# Mutating a minibinder against a *Croceibacterium* phosphatase-like domain

A lone cysteine, the only one in the target, lies in a loop near two arginines. The binding site around it also takes in a second loop bearing a phenylalanine and a helical stretch with proline and leucines. The target is the beta-lactamase hydrolase-like protein phosphatase-like domain-containing protein from *Croceibacterium*, and the binder has 94 residues.

Target sequence: MSKLVEVETGFAVSPQLEPGDLDQAAAQGYRLIVNNRPDDEESGQPDGASLADQAKRLGLDWVDIPVTHAGFSASQVERLTAALGQADGPVLAYCRSGTRSTMLWALAQARAGRHPAELQDRASAAGYDLAGLRPLLDQQYAAAAAR

Starting binder: GKLEEVNGGAISMYDGPDQLVIILKPSAKEEIWMVFQLKKPKESEEALKEIREKFNKLKEELKKNPKISEEEVKKKINELIDYIQKNGKDYYLD

Predicted starting complex, target first:
């Protein structure tokens, strides 16, 4: 069953994906999987390379942008932005719960010039509370406006 | 908090009711954002107290030494990054 949640048209997030979830994502028309979860965070966690191999066999593109529990970097934002710009269809990102994937998306979109209030509202509707991230979203948004 | 710039590096902290956010720039090309959930009980506060203290000690040290080299600023900020990554895990994001 689907455990993914659309944050907006073309971008969804999910808790940890299992092999069967990749079949469902392909059937639902997803084109790119973004893996935000480092290997070995939890006992029994599916190996990212094994999931990537299966995704490729299903015709899905795959990118690894590991984000630890501690936070984010500007280079992760740049990599996500590039991946989203090159995707030829809907994107599904995952980590342990979807929280890091949603936060990284919001940081990338704020840096691209989208307003933090909109990003926070979309994340909240998808079930992810970004209130504490708002100062960082504001900073990224302000930097984009200055360009 | 506003980003405090010192000789090619910068640091900032937002200490909110639900999340602690620490921004660390070891150099002009590197920026790390540490985000912690503050929904844990008071026993969990000891690690965050230490992180806040080390942040503030670094901030004061950088202000007192305006001639500090860019290399030493980068080193000190990276040391704080390493400390936070090791000792903040009870508050890490899911």
């Amino acid at each position: 069953m689907s455990k993914l949640v659309e944050v907006e048209t073309g971008f969804a997030v999910s808790p940890q994906l299992e092999p069967g979830d990749l079949d469902q994502a392909a059937a639902q028309g997803y084109r790119l999987i973004v893996n935000n979860r480092p290997d070995d965070e939890e006992s029994g966690q599916p190996d990212g390379a094994s999931l990537a191999d299966q995704a490729k066999r299903l015709g899905l593109d795959w990118v690894d942008i590991p984000v630890t529990h501690a936070g984010f970097s500007a280079s992760q934002v740049e990599r996500l932005t590039a991946a989203l710009g090159q995707a030829d269809g809907p994107v599904l990102a995952y980590c342990r719960s979807g929280t890091r994937s949603t936060m990284l998306w919001a940081l990338a979109q704020a840096r691209a010039g989208r307003h933090p209030a909109e990003l926070q509202d979309r994340a909240s509707a998808a079930g992810y509370d970004l209130a504490g991230l708002r100062p960082l979203l504001d900073q990224q948004y302000a930097a984009a406006a200055a360009r | 908090g506003k980003l405090e710039e010192v000789n090619g590096g910068a640091i900032s902290m937002y200490d909110g009711p639900d999340q602690l956010v620490i921004i660390l720039k070891p150099s002009a090309k590197e920026e790390i954002w540490m985000v912690f959930q503050l929904k844990k009980p008071k026993e969990s506060e000891e690690a965050l107290k230490e992180i806040r203290e080390k942040f503030n000690k670094l901030k004061e040290e950088l202000k007192k030494n305006p001639k500090i080299s860019e290399e030493e600023v980068k080193k000190k900020i990276n040391e704080l990054i390493d400390y936070i990554q090791k000792n903040g895990k009870d508050y890490y994001l899911d």

Every structure and binding effect here is a computed estimate, plausible but never measured. Mutations are always in the binder, and each variant is compared with the baseline, the best design up to that point.

## Lys39Gln and Asp94Leu

Q: Binder Lys39, on strand 4, has no steady partner, while the terminal Asp94 forms a salt bridge with target Arg96 and a backbone hydrogen bond to Arg100. Is Lys39Gln with Asp94Leu a predicted gain, loss, or wash?

A: A loss, and the variant cannot be placed reliably on the target. Removing an acid beside two arginines is a likely cause, though the mutations are not separated.

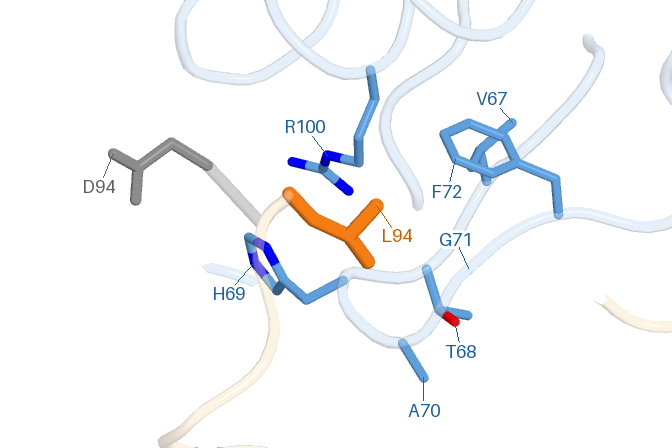
Asp94Leu overlaid on the baseline pose, with the old side chain gray, the new one orange and target residues, including His69, Phe72 and Arg100, blue. These views use one predicted model apiece and draw its polar contacts as dashes; the text follows the consensus of the predictions, so the two can differ.

## Val21Arg and Val35Ala

Q: Binder Val21, on strand 3, grazes target Gly132. Binder Val35, on strand 4, pairs backbones with target Ala70 and rests against Phe72. Is the Val21Arg, Val35Ala variant expected to hold on more tightly?

A: Seemingly not; its predicted grip loosens, and no dependable pose emerges. Adding a long charged side chain while trimming a nonpolar one probably suits this hydrophobic area poorly.

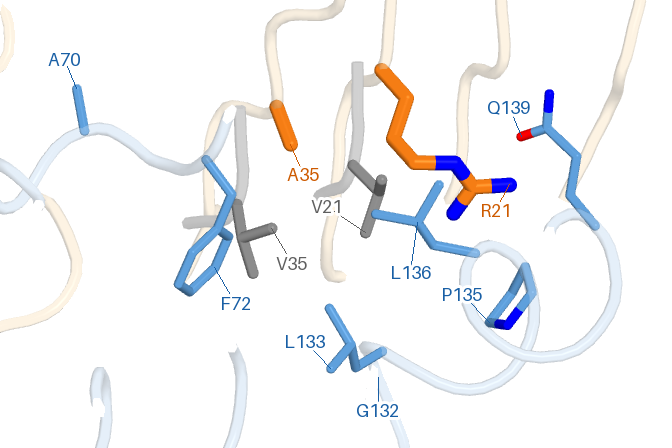
Val35Ala and Val21Arg overlaid on the baseline pose, with target Ala70, Phe72, Gly132 and Leu136.

## Glu31Trp and Met34His

Q: Binder loop residue Glu31 pairs backbones with target Ala74 and hydrogen-bonds to Gln139. Binder Met34, on strand 4, leans on target Ala70. True or false: Glu31Trp with Met34His changes predicted binding very little.

A: False; it improves greatly, and this becomes the baseline. Trp31 keeps the backbone bond and lies against target Ala74 and Gln140, while His34 hydrogen-bonds to the target's Ala70 backbone. The pose also shifts, moving binder Tyr14 from target Pro135 to Ala131 and Gly132, and bringing binder Leu3 onto target Gln139. Either mutation could be responsible.

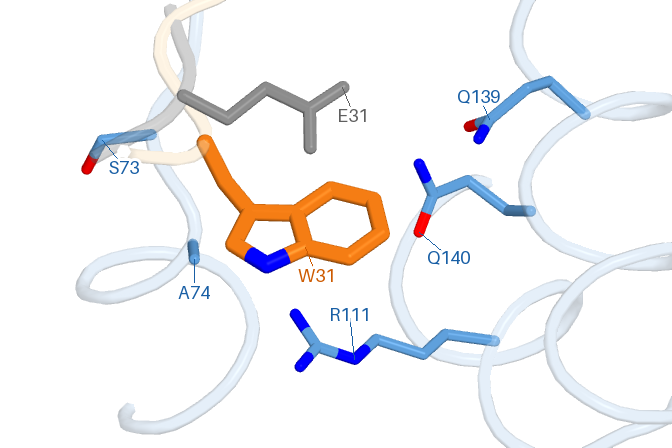
Glu31Trp with target Ala74, Gln139 and Gln140.

## Gln19Lys and Trp31Glu

Q: Binder Gln19, on strand 3, only brushes target Asp129, and binder Trp31 covers target Ala74 and Gln140. A quick check on Gln19Lys with the reversion Trp31Glu: predicted gain, loss, or wash?

A: A gain, and both are carried forward. Lys19 forms a salt bridge with target Asp129 and hydrogen-bonds to its backbone, whereas Glu31 makes only glancing contact. The charge pair probably drives the gain, and the tryptophan appears dispensable here.

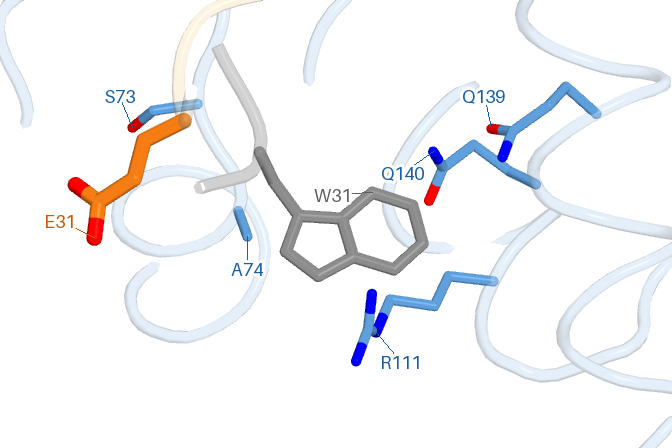
Trp31Glu with target Ser73, Ala74 and Gln140.

## Val21Gln and Gln37His

Q: Binder Val21 now sits against target Gly132, and binder Gln37, on strand 4, against target Met103. Does Val21Gln with Gln37His tighten the modelled hold?

A: Seemingly not; it loosens sharply. Both contacts persist and Gln21 adds a hydrogen bond to the target's Gly132 backbone, but binder Lys19 loses its bond to the backbone of target Asp129. Together with Val21Arg, this suggests that position 21 prefers something small and nonpolar, though neither mutation is tested alone.

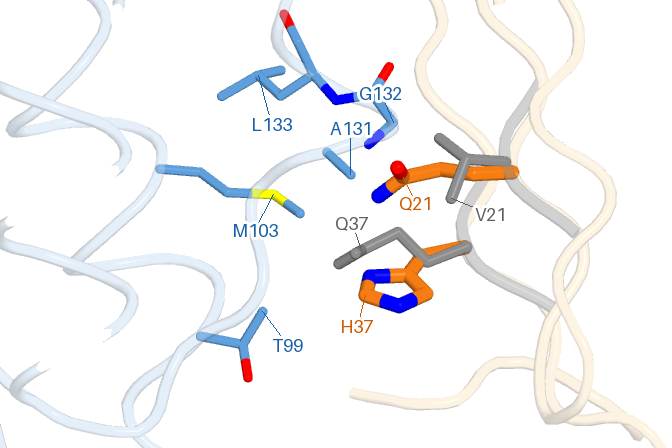
Val21Gln and Gln37His with target Met103, Gly132 and Leu133.

## Tyr14Leu and Ile23Val

Q: Binder Tyr14, on strand 2, lies over target Ala131 and Gly132. Binder Ile23, on strand 3, skims target Gly132, Leu133, Pro135 and Leu136. True or false: Tyr14Leu with Ile23Val leaves predicted binding nearly unchanged.

A: False; it deteriorates. Leu14 keeps the same partners, but Val23 skims only target Gly132. Elsewhere two backbone bonds appear, and binder Ile32 leaves target Gly71. The smaller side chains may cover the helix less well.

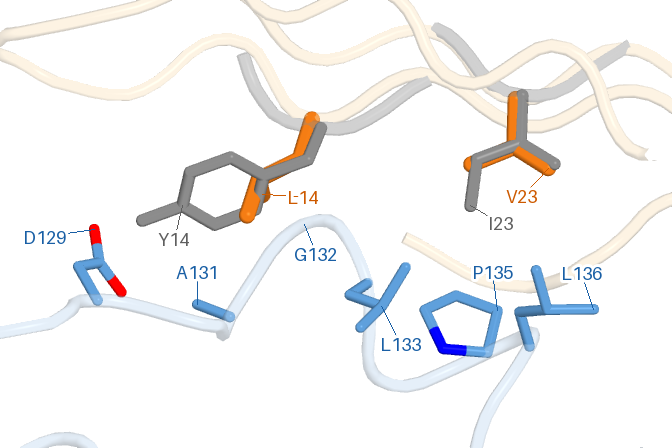
Tyr14Leu and Ile23Val with target Ala131, Gly132, Pro135 and Leu136.

## Lys2Leu and Tyr14Ile

Q: Binder Lys2, in the opening loop, just reaches target Pro135, while binder Tyr14 covers target Ala131 and Gly132. Is Lys2Leu with Tyr14Ile a computed gain, loss, or wash?

A: A loss. Leu2 stays peripheral, and Ile14 trades target Ala131 for Pro135. Binder Glu31 gains contacts, including a salt bridge with target Arg111, while binder Ile32 loses target Gly71. A flat ring may fit the shallow alanine-glycine surface better than a branched chain.

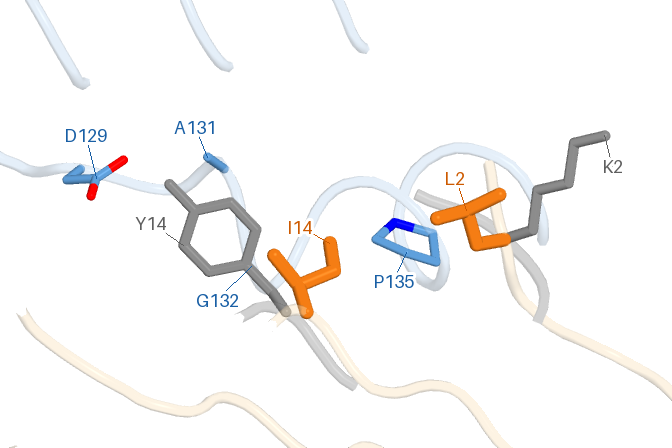
Tyr14Ile and Lys2Leu with target Ala131, Gly132 and Pro135.

## Tyr14Phe and Glu31Tyr

Q: Binder Tyr14 rests on target Ala131 and Gly132, and binder Glu31 lightly touches target Phe72, Ser73 and Ala74. Is the Tyr14Phe, Glu31Tyr variant predicted to hold more tightly?

A: Seemingly not; its modelled grip is far weaker. Tyr31 pairs backbones with target Ala74, but Phe14 slides to target Pro135, and binder Lys19 loses its salt bridge. The Tyr14 hydroxyl may help position the ring, although Tyr31 could also cause the disturbance.

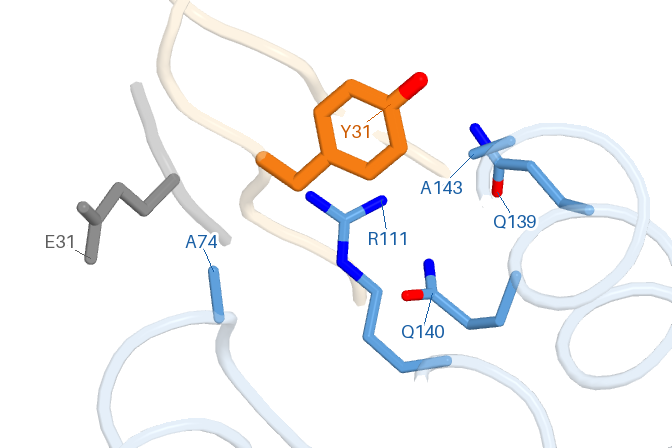
Glu31Tyr, with the baseline overlaid on the variant's pose, near target Ala74, Arg111 and Gln140.

## Lys2Glu and Ile32Arg

Q: Binder Lys2 grazes target Pro135, and binder loop residue Ile32 presses on target Gly71. True or false: Lys2Glu with Ile32Arg makes little difference to computed binding.

A: False; it worsens. Glu2 remains marginal, and Arg32 replaces the packing with a hydrogen bond to the target's Gly71 backbone. That bond may not repay the lost nonpolar contact, or the charge reversal at position 2 may carry a cost.

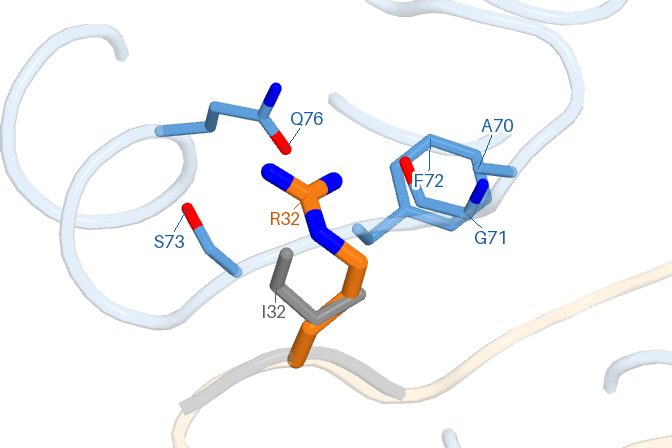
Ile32Arg with target Gly71, Phe72 and Ser73.

## His34Tyr and Gln37Thr

Q: Binder His34 hydrogen-bonds to the target's Ala70 backbone, and binder Gln37 meets target Met103. A quick check on His34Tyr with Gln37Thr: predicted gain, loss, or wash?

A: A large loss. Tyr34 lies against target Ala70 and Gly71 without the hydrogen bond, and the shorter Thr37 finds no lasting partner. Binder Tyr14 returns to target Pro135, and binder Lys19 loses its bond to the target backbone. The contacts resemble the starting ones, suggesting that the earlier shift is partly undone.

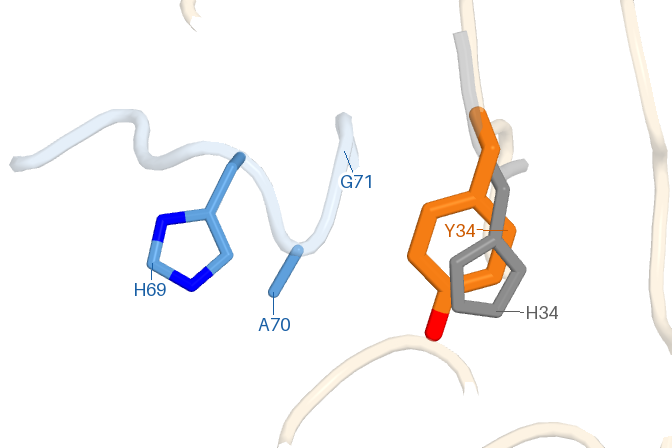
His34Tyr with target His69, Ala70 and Gly71.

## Lys19Phe and Asp94Ala

Q: Binder Lys19 pairs with target Asp129, while binder Asp94, in this baseline, only brushes target His69, Arg96 and Ser97. Does Lys19Phe with Asp94Ala give a firmer predicted grip?

A: Seemingly not; it weakens greatly, leaving no trustworthy pose. Both mutations remove a charge that complements the nearby target surface, so either or both may be responsible.

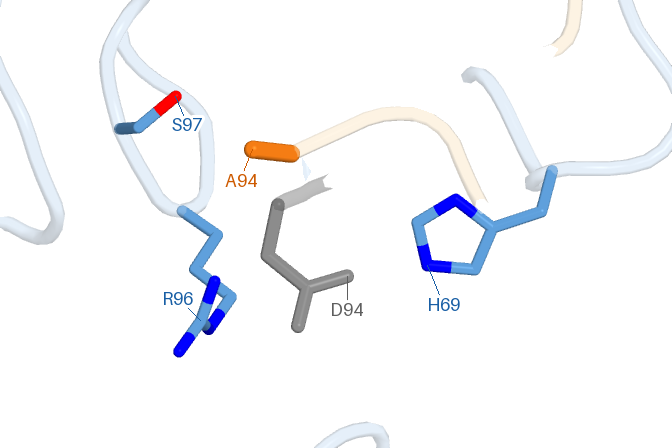
Asp94Ala with target His69, Arg96 and Ser97.

## Gly1Trp and Lys2Met

Q: Binder Gly1 and Lys2 both make faint contact with target Pro135. True or false: Gly1Trp with Lys2Met hardly alters predicted binding.

A: False; it declines. Trp1 settles against target Ala131 and Pro135 and hydrogen-bonds to the former's backbone, while Met2 stays peripheral. Binder Asp94, however, ends up near target Glu41, and repulsion between the acids may outweigh the added contact.

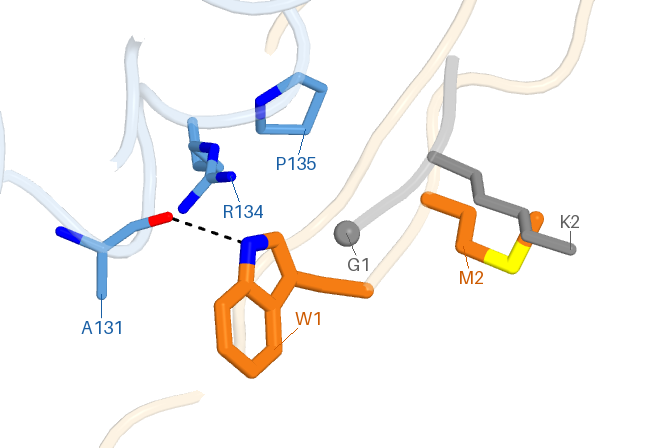
Gly1Trp and Lys2Met with target Ala131, Arg134 and Pro135.

## Met13Leu and Pro41Thr

Q: Neither binder Met13, on strand 2, nor binder Pro41, in a loop, has a steady target contact. Is Met13Leu with Pro41Thr a predicted gain, loss, or wash?

A: A gain, and this becomes the baseline. Neither new residue engages the target, so the contacts do not explain the result. An effect on the binder's own fold is possible.

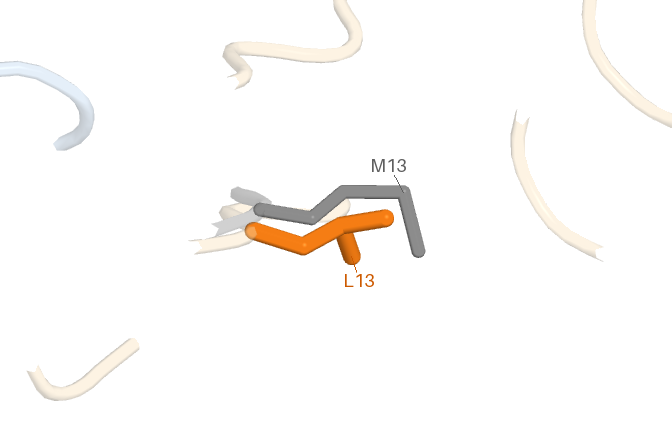
Met13Leu, with no target residue close enough to draw.

## Leu3Ile and Trp33Tyr

Q: Binder Leu3 touches target Gln139. Binder loop residue Trp33 pairs backbones with target Phe72 and nestles against Leu136 and Gln139. Is the Leu3Ile, Trp33Tyr variant expected to hold more tightly?

A: Seemingly not; its predicted grip loosens. Ile3 adds target Pro135 and Leu136, Tyr33 keeps the old partners, and binder Tyr33 and Glu5 both hydrogen-bond to target Gln139. These contacts do not explain the loss; perhaps tryptophan's larger ring fills the space better.

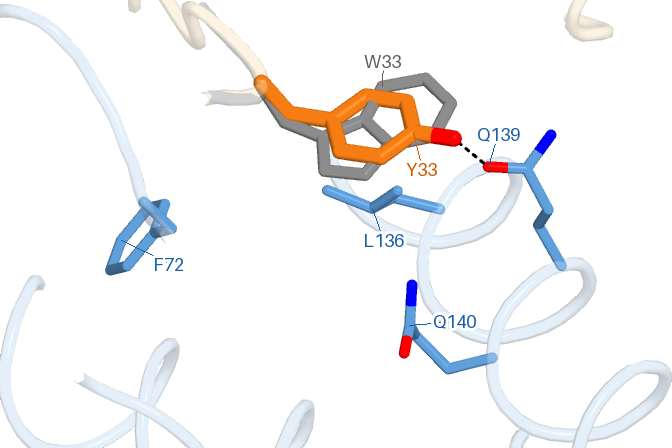
Trp33Tyr with target Phe72, Leu136 and Gln139.

## Glu5Leu and Ile32Tyr

Q: Binder Glu5, on strand 1, skims target Gln139, and binder Ile32 rests on target Gly71. True or false: Glu5Leu with Ile32Tyr changes predicted binding very little.

A: True, and the baseline stays. Leu5 has no steady partner, while Tyr32 spreads across target Ala70 to Ser73 and hydrogen-bonds to the Gly71 backbone. Binder Glu31 and Val35 gain backbone bonds, but binder His34 loses its bond to target Ala70, so gains and losses may cancel.

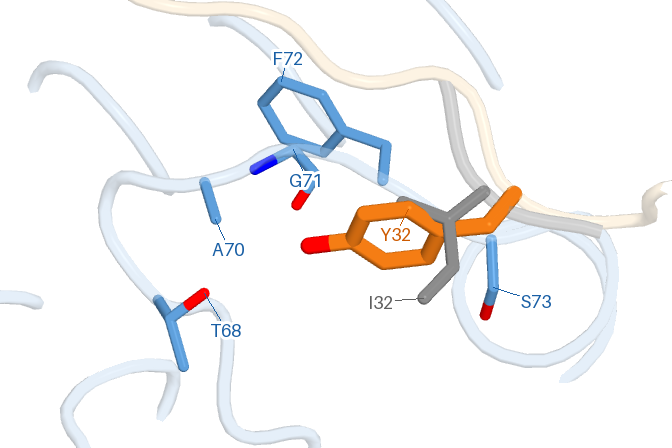
Ile32Tyr with target Ala70, Gly71, Phe72 and Ser73.

## What the target wants from a binder

The best design carries Met13Leu, Gln19Lys, Met34His and Pro41Thr. Its interface is confidently modelled, and it is predicted to bind far better than the start.

Final binder: GKLEEVNGGAISLYDGPDKLVIILKPSAKEEIWHVFQLKKTKESEEALKEIREKFNKLKEELKKNPKISEEEVKKKINELIDYIQKNGKDYYLD

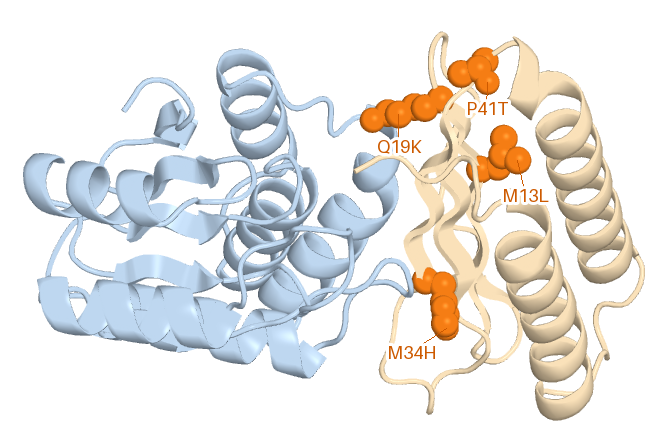
The final complex, with the target pale blue, the binder pale orange and the side chains that differ from the start as orange spheres.

Because the mutations come in pairs, preferences at single positions are inferences. The predictions favor complementary charges: a lysine at binder position 19 for target Asp129, and an aspartate at 94, which in the final model forms a salt bridge with target Arg100 and hydrogen-bonds to Ser97.

Along the target's His69 to Phe72 loop, they favor an uncharged packing residue at binder position 32, tryptophan at 33, a hydrogen-bonding histidine at 34 and valine at 35, with binder Tyr92 against target His69. On the target's helices, they favor binder Tyr14 and a small nonpolar Val21 over target Gly132, binder Leu3 by target Gln139, and binder Gln37, long enough to reach target Met103.

They argue against removing either charge, placing long polar side chains at binder position 21, or shrinking positions 14, 33 and 35. Extra contacts at the rim do not by themselves improve predicted binding, whereas changes away from the interface can.